Mutating a minibinder against 6-phosphogluconolactonase

The target is 6-phosphogluconolactonase from Actinomycetota.

Target sequence: MSLSIEVLDDPASVCAQMLSGAAAAGPGGGAQIVLAGGSTPRAVYEQLAGTVRAGGLDLGLTTFWFGDERCVSPEDERSNYKMVKAALLDQLGDAARLGVRRISGELGPFDAADAYEHELRAAGPPRFDLVLLGIGPDGHTASLFPDQPSLGEDARLVLGVPQAGLEPYVPRVTLTLPALALARNVVMLASGSSKARAVLAAFGPDARPDPHVPCSLLPPLVDELTVLLDPAAAARL

Starting binder: MNLDIVDVEVDPDGTITERTRDGEILRLPIEPTDRPGEVALILVDEGLRITWYLPAAQARREKRRVARRLR

A model of the two together, with the target as the first chain:
């Protein structure tokens, strides 16, 4: 178990390099990578797409999973899948060759979670080569919100979250802490001063595992945790 | 992680050496990197590594800020 925090002017660029590296080094069956929504990860996906278009990386055997999804149509502006499709998948000439495992959030939180649980279990479940996560200003990650029962899950890989703790206030489907623990590497990405208190609470010198700050629960659970921050998000460290 | 710093030394390159009440030596080294125009300010303590990538002058200021936080 190790926790590495890197404070960088452009954390999205370093994150894109890490995703590219994970995809290129994938085992014989291809890399298994979990994606996140949000504006900061969008920049990562745009850079990854640029690398693929420039011929620097072939994603053909990579399988993309999602860490969470809003329970809306995949065409809804609030869908994580819609953002990833626009920023990455539509920018690739052979996107149809990729193993893209969308969460069917439109089925509602519980049916979608059961369906995705089945998909993950049927796939082995995979040991994720890299899981990308954001950090919310309340300390949430994926759709694991402060002080909610979903944090206590010890067996299921996917849960429905009927009441989101932060906007957009729609139901969610989320990977659980047991699912995140399957990862070889977890990479968290955060930018902006609105994240600084959550970053301090989750990973600062006095931080301890605390369900009030869901990100703080990751260091004891995952094998390797890298946190990529811009200076504003790290300002309270 | 709460570090009780009882002694502080600053060397000419700006490296701060700090000693905890238990006698541990905590260093905040500034090291070169392959990143153009930047150096790495590093904090290492049991199970935690924080690396700030900054221009050298800014790294010296950040080092003092971090050292104050740890006191």
């Amino acid at each position: 178990m190790s926790l590495s925090i890197e404070v960088l002017d452009d954390p999205a660029s370093v994150c894109a390099q890490m995703l590219s590296g994970a995809a290129a080094a994938g085992p014989g069956g291809g890399a298994q990578i979990v994606l996140a929504g949000g504006s900061t990860p969008r920049a990562v996906y745009e850079q990854l797409a640029g690398t693929v278009r420039a011929g620097g990386l072939d994603l053909g055997l990579t399988t993309f999973w999602f860490g969470d999804e809003r329970c809306v149509s995949p065409e809804d502006e609030r869908s994580n899948y819609k953002m990833v499709k626009a920023a990455l998948l539509d920018q690739l000439g052979d996107a149809a060759r990729l193993g893209v495992r969308r969460i069917s959030g439109e089925l509602g939180p519980f049916d979608a979670a059961d369906a995705y649980e089945h998909e993950l279990r049927a796939a082995g479940p995979p040991r994720f080569d890299l899981v990308l996560l954001g950090i919310g200003p309340d300390g949430h990650t994926a759709s694991l919100f402060p002080d909610q029962p979903s944090l206590g899950e010890d067996a299921r890989l996917v849960l429905g979250v009927p009441q989101a703790g932060l906007e957009p206030y729609v139901p969610r489907v989320t990977l659980t802490l047991p699912a995140l623990a399957l990862a070889r590497n977890v990479v968290m990405l955060a930018s902006g001063s609105s994240k600084a208190r959550a970053v301090l609470a989750a990973f600062g010198p006095d931080a301890r595992p605390d369900p009030h700050v869901p990100c703080s629960l990751l260091p004891p659970l995952v094998d390797e945790l890298t946190v990529l921050l811009d200076p504003a998000a790290a300002a309270r460290l | 992680m709460n570090l009780d710093i009882v002694d502080v030394e600053v060397d000419p390159d700006g490296t701060i050496t700090e000693r905890t009440r238990d006698g541990e030596i905590l260093r905040l080294p500034i090291e070169p990197t392959d990143r153009p125009g930047e150096v790495a300010l590093i904090l290492v303590d049991e199970g935690l590594r924080i690396t700030w990538y900054l221009p050298a002058a800014q790294a010296r200021r950040e080092k003092r800020r971090v050292a104050r936080r740890l006191r």

Every structure and binding outcome described here is a computational prediction, not a measurement.

1. Problem: The reference, meaning the best binder so far, is initially the starting design. Its strand residue Arg49 forms backbone hydrogen bonds with target Leu3 and Ile5, while its helix residue Arg69 packs against target Arg236 and hydrogen-bonds to that residue's backbone. What do the mutations Arg49Ser and Arg69Lys do to predicted affinity?

Solution: They leave it about unchanged, and the reference stays. Ser49 keeps both backbone links, which need no particular side chain. Lys69 loses the packing but keeps the hydrogen bond, suggesting that another long, positive donor can serve here.

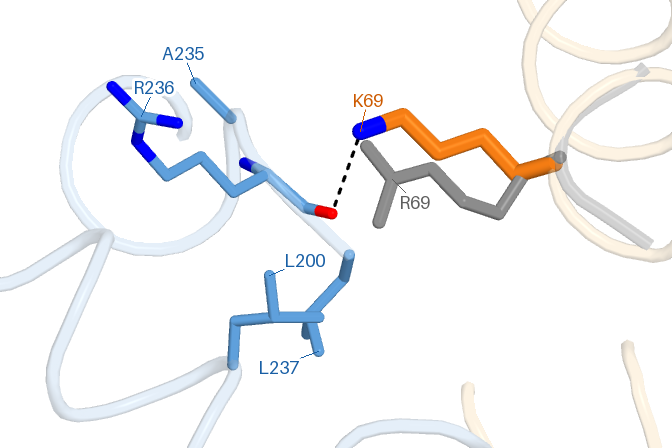
Arg69Lys near target Ala235, Arg236 and Leu237, with the old side chain gray, the new one orange and target residues blue. Here and below, any dashes link polar atoms that lie close in one sampled model; the text counts only contacts that most of the models share.

2. Problem: Binder Thr51 pairs through its backbone with target Ile5 and Val7, and Arg69 contacts target Arg236. Are Thr51Ser and Arg69Tyr deleterious to predicted binding?

Solution: Yes, strongly, and neither is kept. Ser51 retains the pairing, while Tyr69 packs against target Leu237 and gives up the hydrogen bond to Arg236. That lost bond may matter, as may serine's weaker preference for strands.

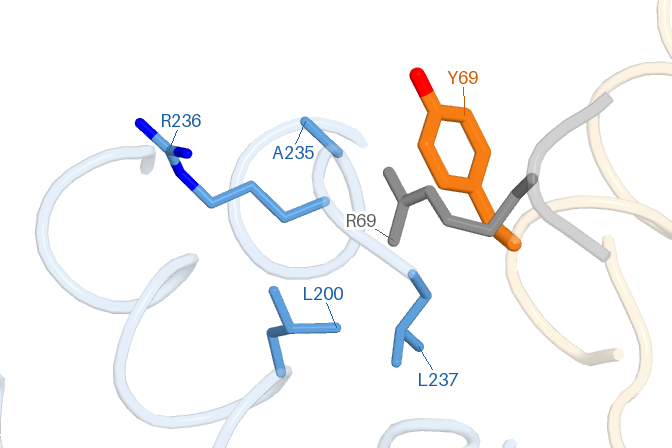
Arg69Tyr beside target Arg236 and Leu237.

3. Problem: Binder Arg49 pairs with target Leu3 and Ile5. Along the same strand, Tyr53 pairs with target Val7 and packs against Glu6 and Leu8. Imagine a candidate differing only by Arg49Asn and Tyr53Met: how would its affinity compare?

Solution: It is predicted to be far lower, so the reference stands. No reliable bound arrangement emerges. Methionine lacks tyrosine's flat ring and asparagine is a poor strand former, so either could be responsible.

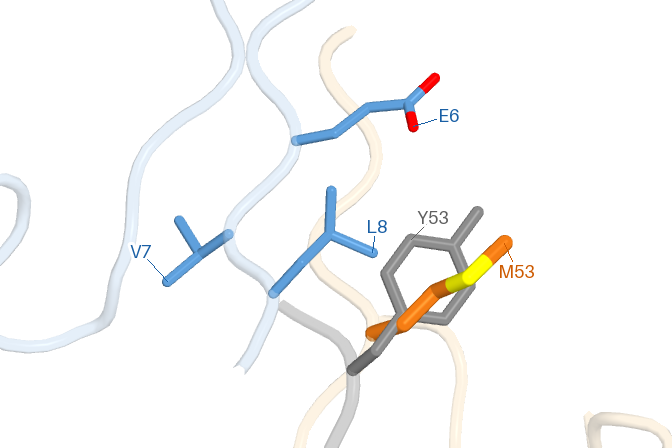
Tyr53Met, overlaid on the reference pose, with target Glu6, Val7 and Leu8.

4. Problem: Binder Glu38 lies in a loop without steady target contact, and Leu48, in the pairing strand, packs against target Leu3 and Ile5. Do Glu38Ile and Leu48Tyr weaken or strengthen the modelled grip?

Solution: They strengthen it, and this candidate becomes the reference. Tyr48 loses the Ile5 contact but still packs against Leu3, and it hydrogen-bonds to the backbone of target Phe203. Elsewhere, binder Arg35 gains a salt bridge with target Asp9, and binder Leu70 packs against target Pro205. Tyrosine plausibly helps by combining a greasy ring with a polar tip, although Ile38, still without steady contact, may contribute indirectly.

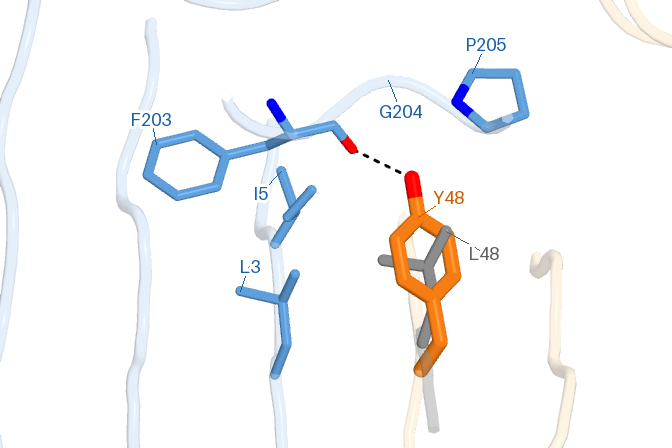
Leu48Tyr among target Leu3, Ile5, Phe203 and Pro205.

5. Problem: Neither binder Glu18, in a strand, nor Gln58, in the helix, touches the target consistently. What do Glu18Phe and Gln58Asp do to predicted affinity?

Solution: They lower it greatly and are not kept. The complex can no longer be modelled with confidence. The contacts do not explain this, though aspartate is generally less favorable within a helix than glutamine.

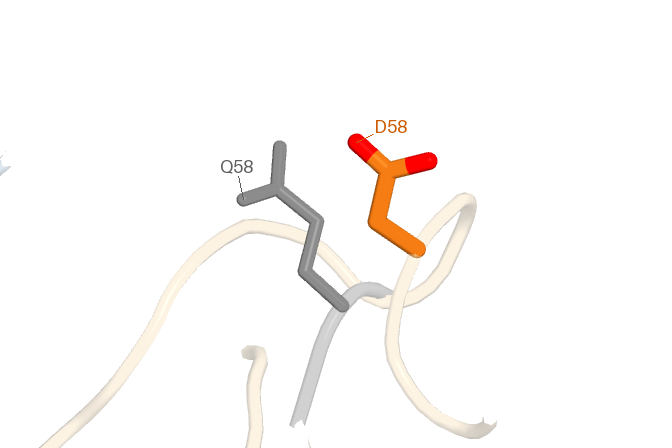
Gln58Asp, overlaid on the reference pose, with no target residue close enough to draw.

6. Problem: Binder Asn2, in a loop, only grazes target Pro205 and Asp206, whereas Tyr53 contacts target Glu6, Val7 and Leu8. Are Asn2Ser and Tyr53Lys deleterious to modelled binding?

Solution: Yes, severely, and the reference is retained. The candidate has no dependable placement on the target. Lysine might seem a partner for Glu6, but this second setback involving Tyr53 suggests that the tyrosine's packing matters more. Ser2 could share the blame.

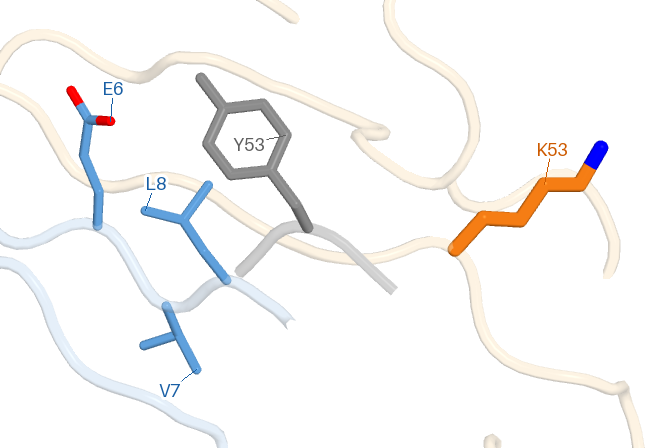
Tyr53Lys, overlaid on the reference pose, near target Glu6, Val7 and Leu8.

7. Problem: Binder Trp52 packs against target Val7 and Leu237, and helix residue Arg65 hydrogen-bonds to the backbone of target Ala235 and Leu237. How would a candidate with Trp52Tyr and Arg65Asp compare in affinity?

Solution: Its predicted affinity is far below that of the reference, which stays. Its binding position is uncertain. Tyrosine offers less hydrophobic surface than tryptophan, and negatively charged aspartate cannot replace arginine as a donor to backbone carbonyls. Both losses could count.

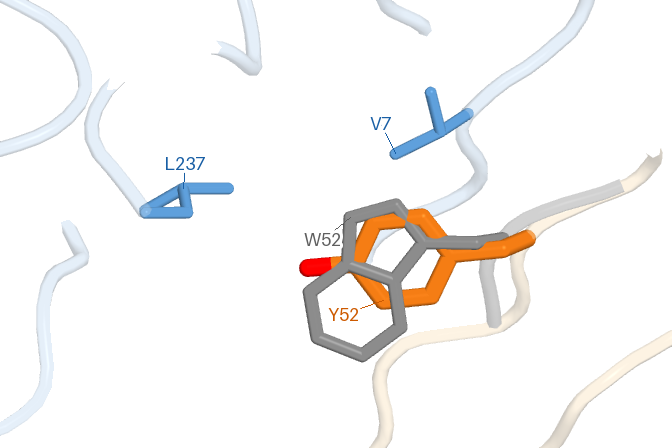
Trp52Tyr with target Val7 and Leu237.

8. Problem: Binder Gly47, in the loop entering the pairing strand, forms a backbone hydrogen bond with target Leu3, and Arg49 continues the pairing. Would Gly47Ile and Arg49Ile loosen or tighten the predicted grip?

Solution: They loosen it greatly and are dropped. Ile49 keeps its backbone bonds, but Ile47 loses its bond and hardly reaches Leu3. The link from binder Tyr48 to target Phe203 also disappears, as does the packing of binder Trp52 against target Leu237. A branched residue may be unable to adopt glycine's backbone shape, disturbing the strand beyond it.

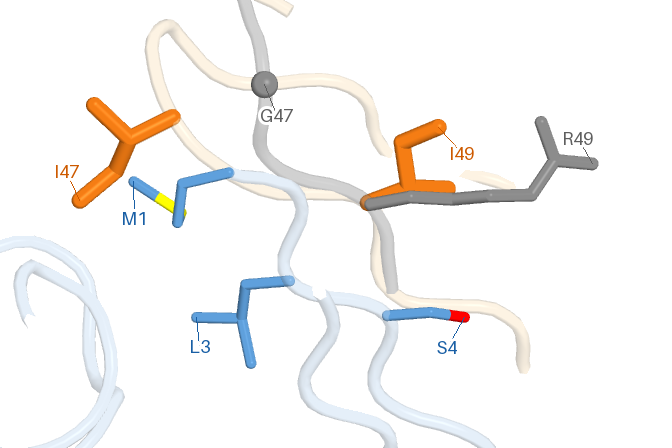
Gly47Ile and Arg49Ile near target Met1, Leu3 and Ser4.

9. Problem: Binder Arg49 pairs with target Leu3 and Ile5, and Arg65 bonds to the backbone of target Ala235 and Leu237. Say what Arg49Tyr and Arg65Gln do to computed affinity.

Solution: They lower it sharply, leaving the reference in place. No convincing complex is predicted. Glutamine can donate hydrogen bonds but is shorter than arginine and uncharged. Together with the aspartate result, this hints that position 65 needs reach and positive charge, though neither replacement is tested alone.

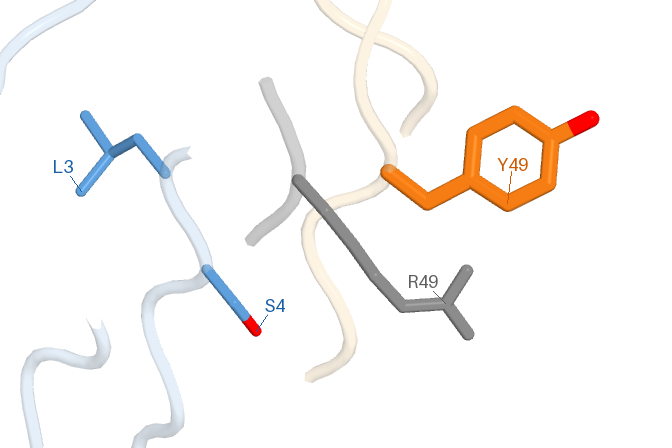
Arg49Tyr, overlaid on the reference pose, beside target Leu3 and Ser4.

10. Problem: Binder Val44, in the preceding strand, and Glu46, in the loop before Gly47, make no steady target contact. Are Val44Ala and Glu46Pro deleterious to predicted binding?

Solution: No, they are advantageous, and both enter the reference. Neither new residue gains a steady contact, so the interface offers no direct explanation. Proline may stiffen the turn into the pairing strand, but its effect cannot be separated from alanine's.

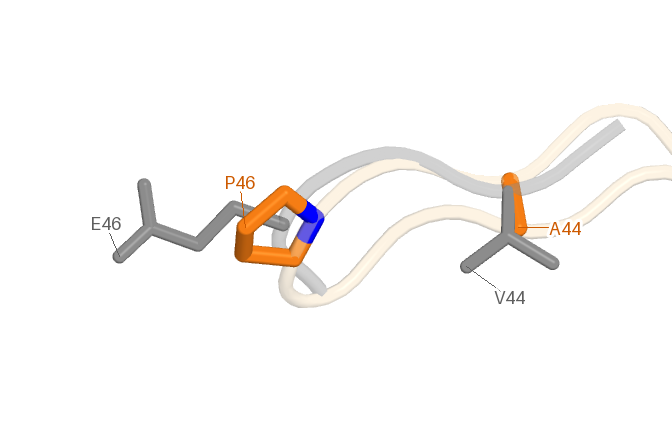
Val44Ala and Glu46Pro, with no target residue near enough to show.

11. Problem: Binder Pro29, in a loop, and Arg71, at the chain's end, also lack steady target contacts. Imagine adding Pro29Gly and Arg71Leu: how would affinity compare?

Solution: It is expected to be much lower, and neither mutation is kept. The binder's placement becomes unreliable. No lost contact at these positions accounts for this, although glycine could loosen the fold.

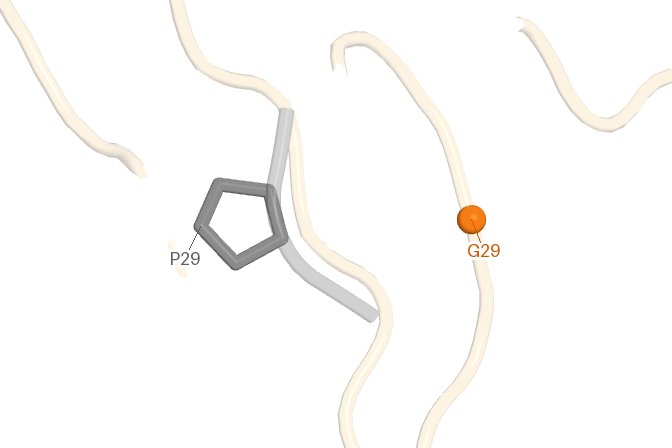
Pro29Gly, overlaid on the reference pose, with no target residue in drawing range.

12. Problem: Binder Tyr48 packs against target Leu3 and bonds to the Phe203 backbone, while Ile50 packs against target Ile5 and Leu237. Do Tyr48Phe and Ile50Arg weaken or strengthen the modelled grip?

Solution: They weaken it greatly, so the reference stands. No trustworthy bound structure results. Phenylalanine lacks tyrosine's hydrogen-bonding hydroxyl, and arginine brings charge into a hydrophobic patch. Either could be costly.

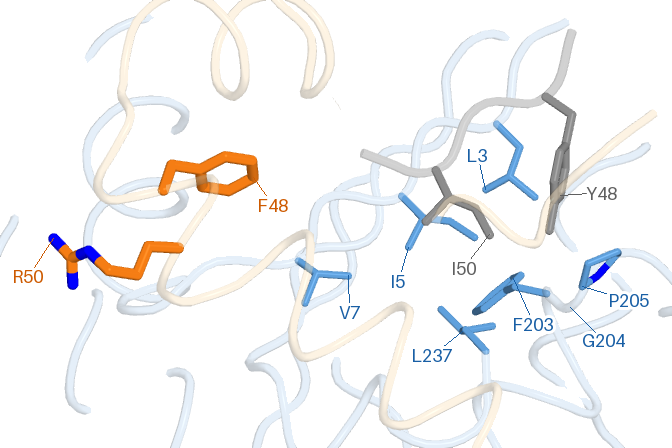
Tyr48Phe and Ile50Arg, overlaid on the reference pose, with target Leu3, Ile5, Phe203 and Leu237.

13. Problem: Binder Arg49 pairs with target Leu3 and Ile5, and Tyr53 contacts target Glu6, Val7 and Leu8. What do Arg49Met and Tyr53Trp do to predicted affinity?

Solution: They lower it substantially and are discarded. The prediction settles on no credible binding arrangement. Tryptophan is aromatic but bulkier, so position 53 may require tyrosine's particular shape. Met49 may also contribute.

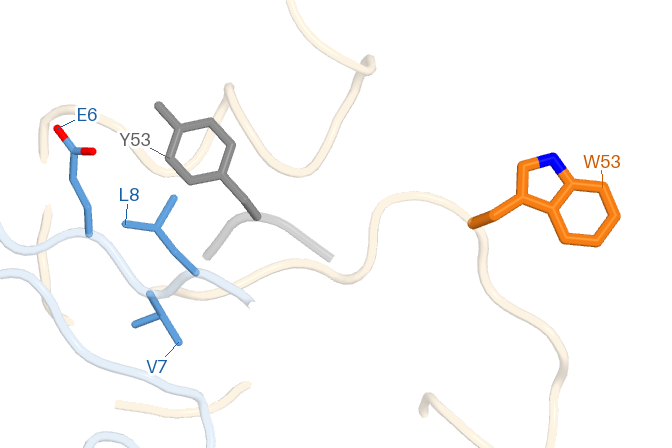
Tyr53Trp, overlaid on the reference pose, against target Glu6, Val7 and Leu8.

14. Problem: Binder Glu18 and Asp45 sit in separate strands, neither steadily touching the target. Are Glu18Phe and Asp45Lys deleterious to computed binding?

Solution: No, they are advantageous, and this candidate becomes the reference. Lys45 hydrogen-bonds to the backbone of target Pro205. Binder Met1 gains packing against target Asp206, and binder Leu3 against both Pro205 and Asp206, while binder Tyr53 loses its packing against target Glu6. A positive donor plausibly suits this acidic loop better than aspartate does. Phe18 makes no steady contact and its share is unknown, but its presence here casts suspicion on Gln58Asp in candidate 5.

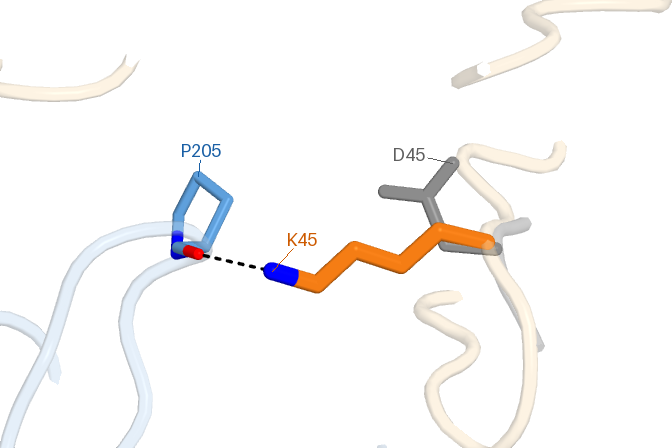
Asp45Lys beside target Pro205.

15. Problem: Binder Tyr53 pairs with target Val7 and packs against Leu8, while helix residue Leu70 only brushes target Pro205. How would a candidate with Tyr53Arg and Leu70Phe compare in affinity?

Solution: Its predicted affinity is far lower, and the reference stays. Its position on the target is unresolved. Like the other replacements for Tyr53, arginine may fit poorly against Leu8, though the larger Phe70 could also interfere.

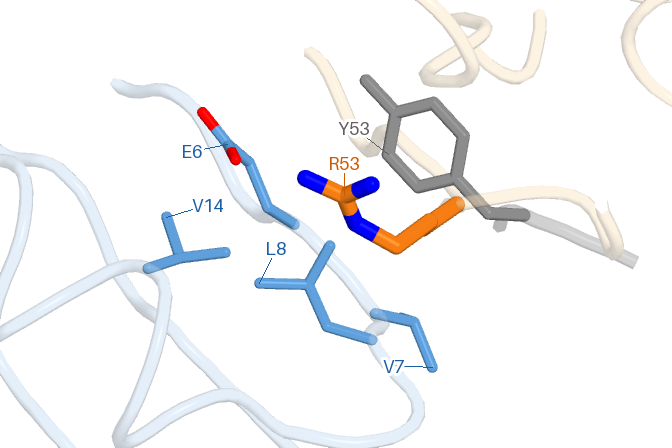
Tyr53Arg, overlaid on the reference pose, near target Glu6, Val7, Leu8 and Val14.

The best design overall is candidate 14, carrying Glu18Phe, Glu38Ile, Val44Ala, Asp45Lys, Glu46Pro and Leu48Tyr. It is predicted to bind far better than the starting design, with a confidently modelled interface.

Final binder: MNLDIVDVEVDPDGTITFRTRDGEILRLPIEPTDRPGIVALILAKPGYRITWYLPAAQARREKRRVARRLR

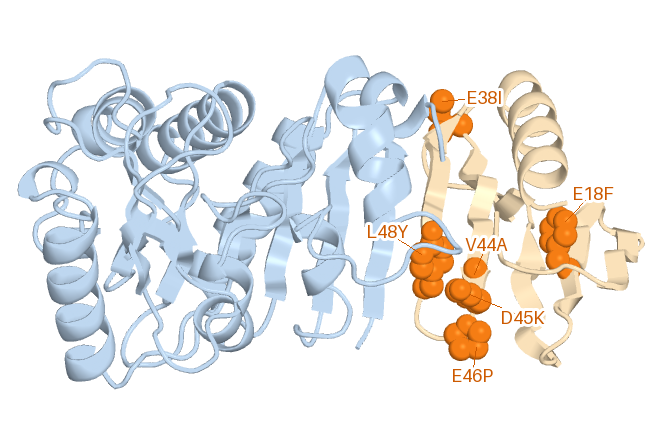
The final complex, with the target pale blue, the binder pale orange and side chains that differ from the start as orange spheres.

The predictions favor a binder whose residues 47, 49, 51 and 53 pair through their backbones with target Leu3, Ile5 and Val7. Along this stretch they favor glycine at 47, hydrophobic Ile50 and Trp52 against target Ile5, Val7 and Leu237, and Tyr53 against target Leu8. Position 49 tolerates serine as well as arginine. Tyrosine suits position 48, bridging the target's strand and its Phe203 to Pro205 region.

Around that core, long, positive donors are favored for the target's backbone: binder Lys45 for Pro205, Arg65 for Leu237, and arginine or lysine at 69 for Arg236. The binder's first three residues and Leu43 add contacts with the target's Pro205 and Asp206 loop.

The predictions argue against bulk at binder position 47, charge at 50, replacing Tyr53, and removing the positive charge at 65 or 69. Positions without target contacts cannot be assumed harmless to change. Because every candidate carries two mutations, these single-position preferences remain inferences.